# Mutations in an antibody Fv against Marinomonas acyl carrier protein

The target was acyl carrier protein from Marinomonas.

Target sequence: MKNITRNEIRALIREILEKNNDTNHIGDDDALISSGRLDSLDIAELMIYLQDEYGINTANSDPDFYNKLDSIESITQYINQHN

Starting Fv, numbered sequentially along each chain: VH: QVQLPESGPRLVKPSETLSLTCSVSGESINNYLIIWTWIRQHPGKGLEWIGNIRASGRTFYSPSLKTRLTISIDTSKNQFYLRLNSATAADTAVYYCARIEVIPTSGFSFGEIMDVWGQGTTVTVSS VL: DIVMTQSPLSLPVTPGEPASISCRSSQSLLRLGGLLYLDWYLQKPGQSPQLLIYLASNRFSGVPDRFSGSGSGTYFTLKISRVEAEDVGVYYCMQSYNRLLTFGQGTKVEIK

All structures and binding outcomes here were computed, not measured.

## VH Arg58Lys

When the binder took on VH Arg58Lys, the predicted result was an improvement in binding. In CDR-H2, arginine had hydrogen-bonded to the backbone of target Gly36 and Arg37 and formed a salt bridge with Asp42. Lysine kept the backbone bonds, gave up the bridge and packed against target Asp39, as VH Ser56 now did too. The smaller cationic group may have fitted this loop better. The mutant became the template.

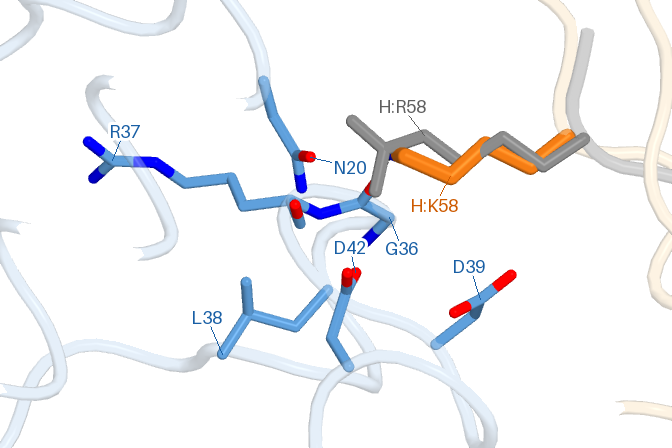
VH Arg58Lys, with the old side chain gray, the new one orange, and target residues including Gly36, Arg37, Asp39 and Asp42 blue. Throughout, dashed lines are the polar contacts of just the one model drawn; the discussion ignores those that don't recur across predictions.

## VH Arg54Tyr

The predicted affinity conferred by VH Arg54Tyr trailed far behind the template's. This CDR-H2 arginine had formed salt bridges with target Asp39 and Asp42 and lain against Leu41. The mutant could not be placed reliably, plausibly because a neutral ring could not pair with those carboxylates.

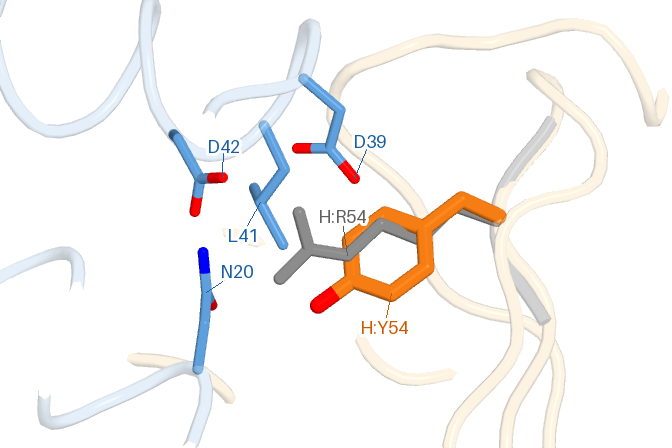
VH Arg54Tyr beside target Asn20, Asp39, Leu41 and Asp42.

## VH Glu112Thr

As for VH Glu112Thr, the binder was predicted to hold the target more loosely. The CDR-H3 glutamate had formed a salt bridge with target Lys19, and the threonine mutant gave no dependable binding geometry. Whether the lost charge or the branched side chain was responsible remained unclear.

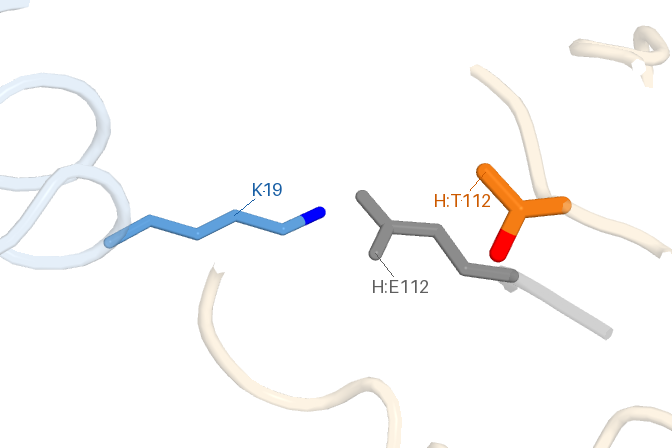
VH Glu112Thr beside target Lys19.

## VH Tyr32Phe and VH Glu112Gly

In this model, VH Tyr32Phe with VH Glu112Gly appeared to leave binding about unchanged. The CDR-H1 ring shifted its contact from target Ala44 to Ser40, while glycine lost the bridge to target Lys19 and made no lasting contact. That bridge therefore seemed dispensable, unless phenylalanine had offset its loss. The template was kept.

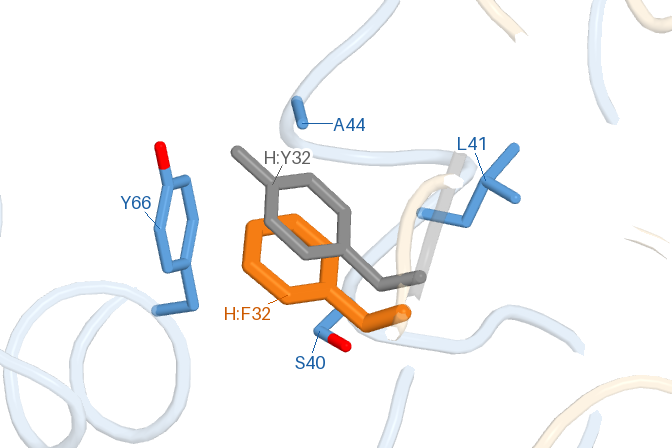
VH Tyr32Phe near target Ser40, Leu41, Ala44 and Tyr66.

## VL Tyr97Asp and VL Arg99Thr

The mutant carrying VL Tyr97Asp and VL Arg99Thr was expected to bind far worse. In CDR-L3, Tyr97 had only grazed target Glu18 and Lys19. VL Arg99 had hydrogen-bonded to target Asn20 and the Lys19 backbone and formed salt bridges with Asp42 and Glu45. No reliable complex emerged. A new carboxylate near target Glu18 may have been repelled, but the effects of the two mutations could not be separated.

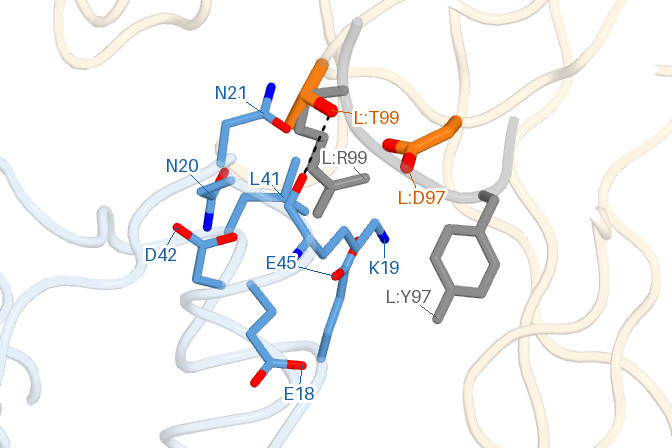
VL Tyr97Asp and VL Arg99Thr near target Glu18, Lys19, Asn20, Asp42 and Glu45.

## VH Tyr32Pro and VL Tyr37Lys

Computation placed VH Tyr32Pro with VL Tyr37Lys below the template. In CDR-H1, packing against target Ala44 gave way to a faint contact with Leu41. In CDR-L1, tyrosine had brushed target Lys19, whereas lysine found no stable partner. Proline may have strained its loop, or the new positive charge may have been unwelcome near target Lys19.

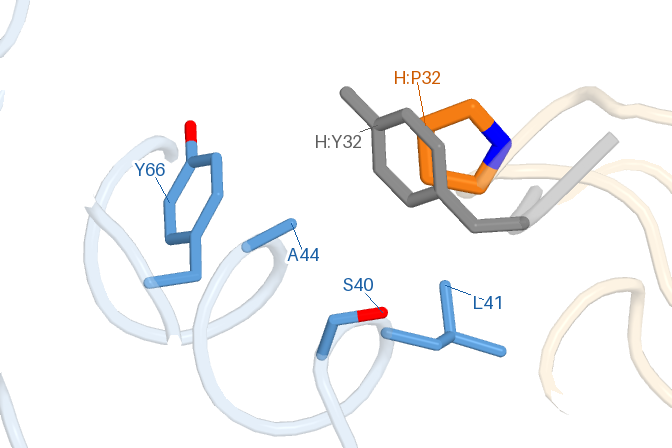
VH Tyr32Pro near target Ser40, Leu41, Ala44 and Tyr66.

## VH Lys58Arg and VL Arg31Gly

When the binder took on VH Lys58Arg and VL Arg31Gly, the predicted result was a large loss of binding. VH Lys58 had held the target loop at Gly36, Arg37 and Asp39. VL Arg31, in CDR-L1, had formed salt bridges with target Glu15 and Glu18 and rested on Lys19. The mutant had no trustworthy placement. Since the starting design had formed an interface with VH Arg58, removing the VL charge from this acidic stretch of helix probably added to the cost of the reversion.

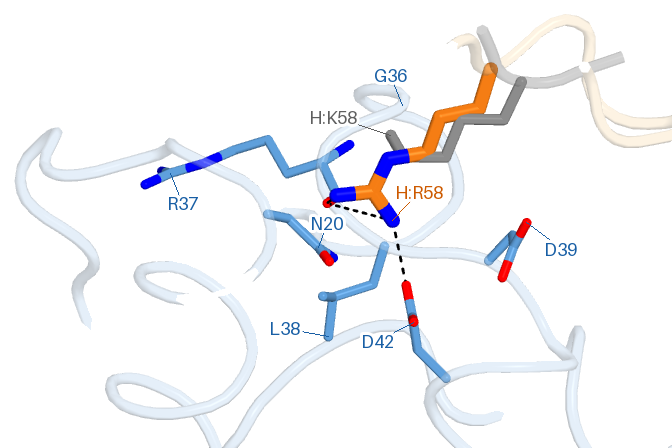
VH Lys58Arg beside target Gly36, Arg37, Asp39 and Asp42.

## VH Ser56Val and VH Gly107Pro

The modelled affinity conferred by VH Ser56Val with VH Gly107Pro fell far short of the template's. The CDR-H2 serine had hydrogen-bonded to target Asp39, and the CDR-H3 glycine had skimmed target Tyr49 and Glu53. The mutant's position on the target was uncertain. Crowding by valine or a loop distorted by proline could each have been the cause.

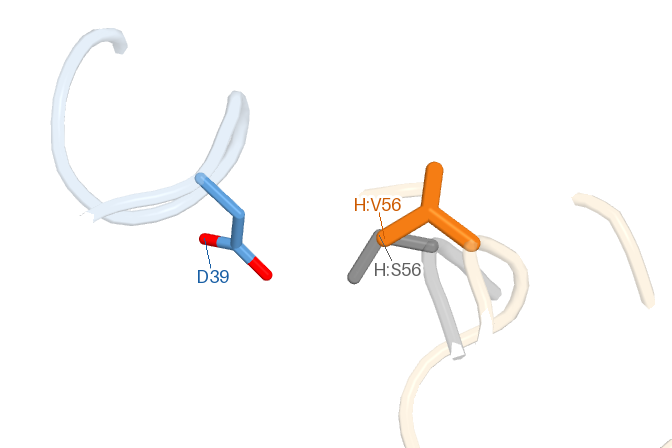
VH Ser56Val beside target Asp39, with the mutant overlaid on the template's pose.

## VH Ser109Leu

As for VH Ser109Leu, the binder was predicted to hold the target much more tightly. In CDR-H3, serine had scarcely reached target Tyr49. Leucine packed against target Glu15, Lys19 and Glu45, and neighbouring VH Phe108 gained contact with target Leu46. Glutamate and lysine carry their charges on hydrocarbon stems, which likely offered leucine a nonpolar surface that serine was too small to cover. This mutant became the template.

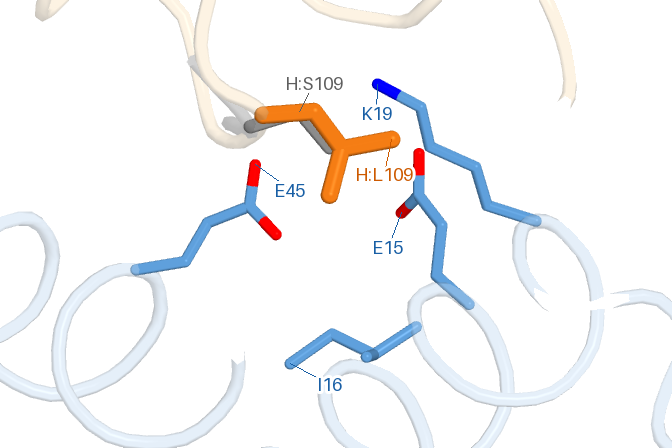
VH Ser109Leu among target Glu15, Ile16, Lys19 and Glu45.

## VH Val102Leu

In this model, VH Val102Leu appeared to leave the binder no better or worse. The longer CDR-H3 side chain turned a marginal contact with target Leu41 into packing, and VL Asn98 gained contact with target Asn21. These additions brought no evident benefit, and valine stayed.

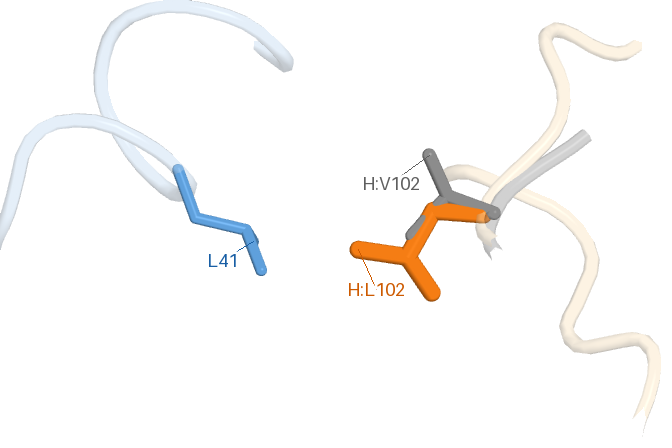
VH Val102Leu beside target Leu41.

## VH Phe110Ile

The VH Phe110Ile mutant was expected to bind worse. The CDR-H3 phenylalanine had spread over target Leu41, Ala44, Glu45 and Ile48, with a backbone hydrogen bond to Glu45. Isoleucine retained only the packing against target Glu45 and Ile48. VH Phe108 also lost target Ile16 and Leu46, and VH Leu109 lost target Lys19, although VH Tyr32 and Val102 gained contacts. The broad ring seemed both to cover the helix and to seat its own loop.

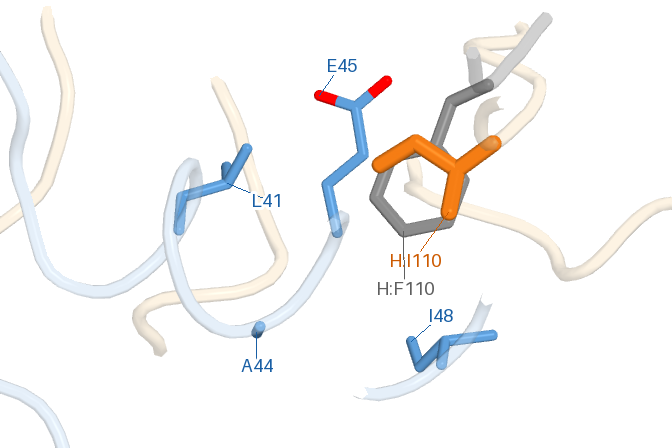
VH Phe110Ile against target Leu41, Ala44, Glu45 and Ile48.

## VL Arg99Pro

Computation placed VL Arg99Pro about level with the template. Proline packed against target Asn20 and Asn21 but gave up arginine's hydrogen bonds and its bridges to target Asp42 and Glu45. The bridge from VL Arg31 to target Glu15 also went. Arginine had sat close to the like charge of target Lys19, so relief of that repulsion may have balanced the losses. The template was unchanged.

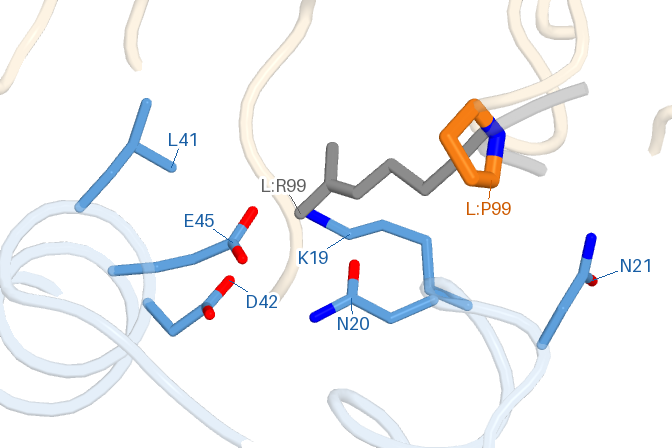
VL Arg99Pro near target Lys19, Asn20, Asn21, Asp42 and Glu45.

## VH Ser56Gly

When the binder took on VH Ser56Gly, the predicted result was essentially no change in binding. Serine's hydrogen bond and packing with target Asp39 disappeared without replacement, suggesting that they contributed little. The earlier loss with VH Ser56Val and Gly107Pro was thus unlikely to reflect the missing hydroxyl alone. Serine was retained.

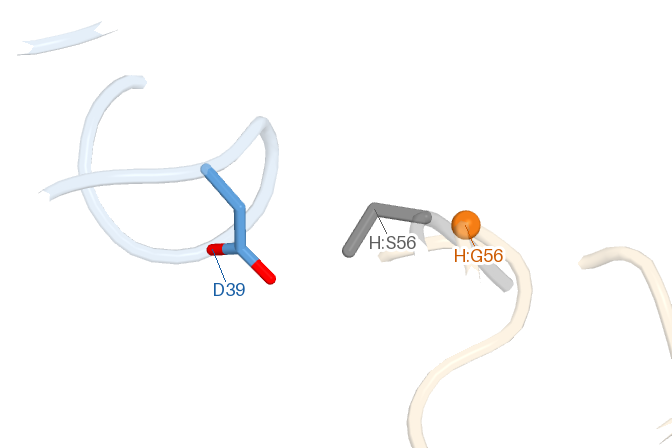
VH Ser56Gly beside target Asp39.

## VH Val102Thr and VL Arg99Ser

The predicted affinity conferred by VH Val102Thr with VL Arg99Ser exceeded the template's. Threonine packed against target Leu41, which valine had only brushed. Serine lost arginine's salt bridges but kept the hydrogen bonds to target Asn20 and the Lys19 backbone, and bonded further to that backbone. VH Arg54 gained a hydrogen bond to target Asn20 and VL Asn98 settled against target Lys19, while VH Lys58 left target Asp39.

Keeping the hydrogen bonds without a positive charge beside target Lys19 may have helped, though neither mutation was tested alone. Both were carried into the template.

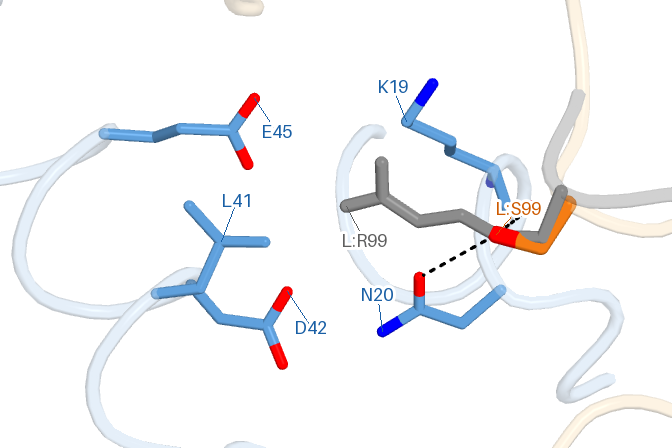
VL Arg99Ser near target Lys19, Asn20, Asp42 and Glu45.

## VH Tyr32Ile

As for VH Tyr32Ile, the binder was predicted to hold the target much as the template did. Isoleucine lay against target Ser40 just as tyrosine had, and VH Lys58 regained contact with target Asp39. An aromatic ring seemed unnecessary here, but the mutation was not adopted.

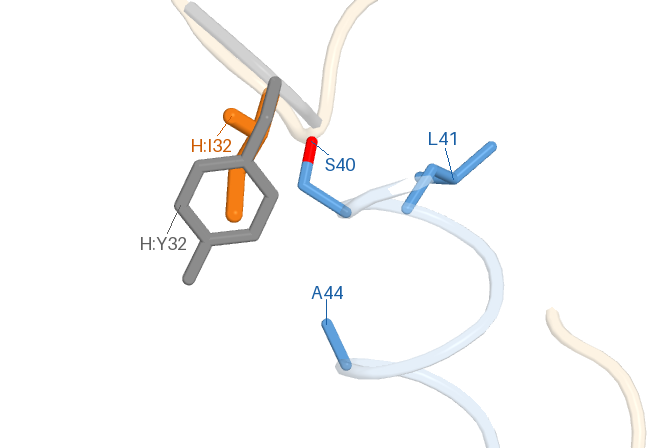
VH Tyr32Ile near target Ser40, Leu41 and Ala44.

## VL Asn98Thr

In this model, VL Asn98Thr appeared to leave binding about the same. The CDR-L3 asparagine had packed against target Lys19, whereas threonine only grazed Glu18 and Lys19, and VL Ser99 lost its hydrogen bond to target Asn20. These contacts apparently mattered little, and the template stood.

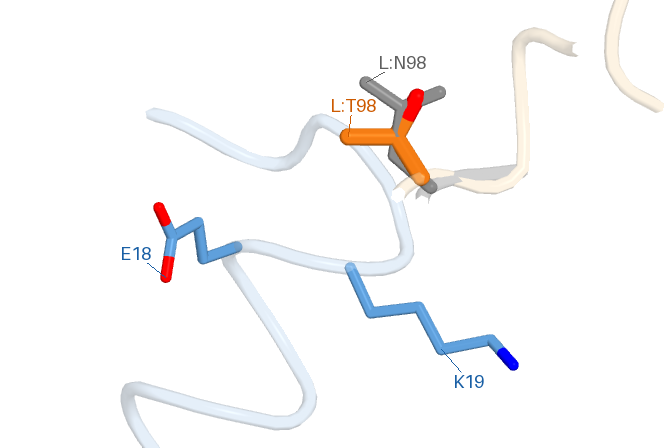
VL Asn98Thr beside target Glu18 and Lys19.

## The final design and what the target favored

The best design carried VH Arg58Lys, VH Val102Thr, VH Ser109Leu and VL Arg99Ser. It was predicted to bind far better than the starting Fv, with a confidently modelled interface.

Final Fv: VH: QVQLPESGPRLVKPSETLSLTCSVSGESINNYLIIWTWIRQHPGKGLEWIGNIRASGKTFYSPSLKTRLTISIDTSKNQFYLRLNSATAADTAVYYCARIETIPTSGFLFGEIMDVWGQGTTVTVSS VL: DIVMTQSPLSLPVTPGEPASISCRSSQSLLRLGGLLYLDWYLQKPGQSPQLLIYLASNRFSGVPDRFSGSGSGTYFTLKISRVEAEDVGVYYCMQSYNSLLTFGQGTKVEIK

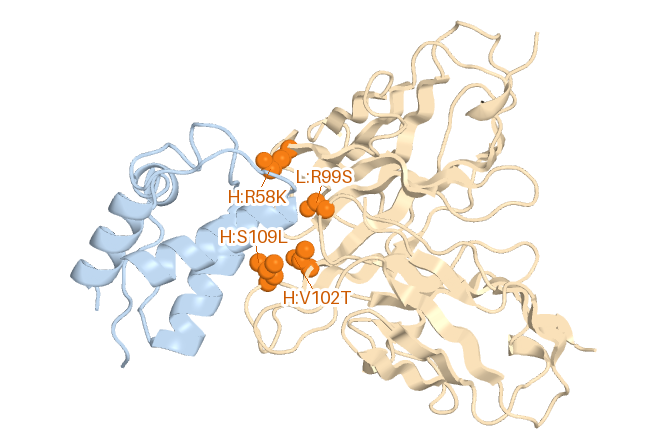
The whole final complex, with the target pale blue, the binder pale orange and side chains that differ from the start as orange spheres.

The predictions favored a hydrophobic CDR-H3 laid across the target's helices. VH Phe108 reached target Leu12, Ile16, Leu46 and Tyr49, VH Leu109 covered target Lys19 and Glu45, and VH Phe110 spanned target Leu41 to Ile48. Around this core they favored positive side chains: VH Arg54 at target Asp39 and Asp42, VH Lys58 at the backbone of target Gly36 and Arg37, and probably VL Arg31 at target Glu15 and Glu18. Beside target Lys19 they preferred a small, neutral hydrogen-bonding residue, VL Ser99, at least in company with VH Thr102.

VH positions 32, 56 and 102 and VL position 98 tolerated some substitutions. The predictions argued against tyrosine at VH 54, isoleucine at VH 110 and threonine at VH 112. They also disfavored mutants that removed VL Arg31, put proline at VH 32 or 107, or added charge at VL 37 or 97, although each of those changes came paired with another mutation.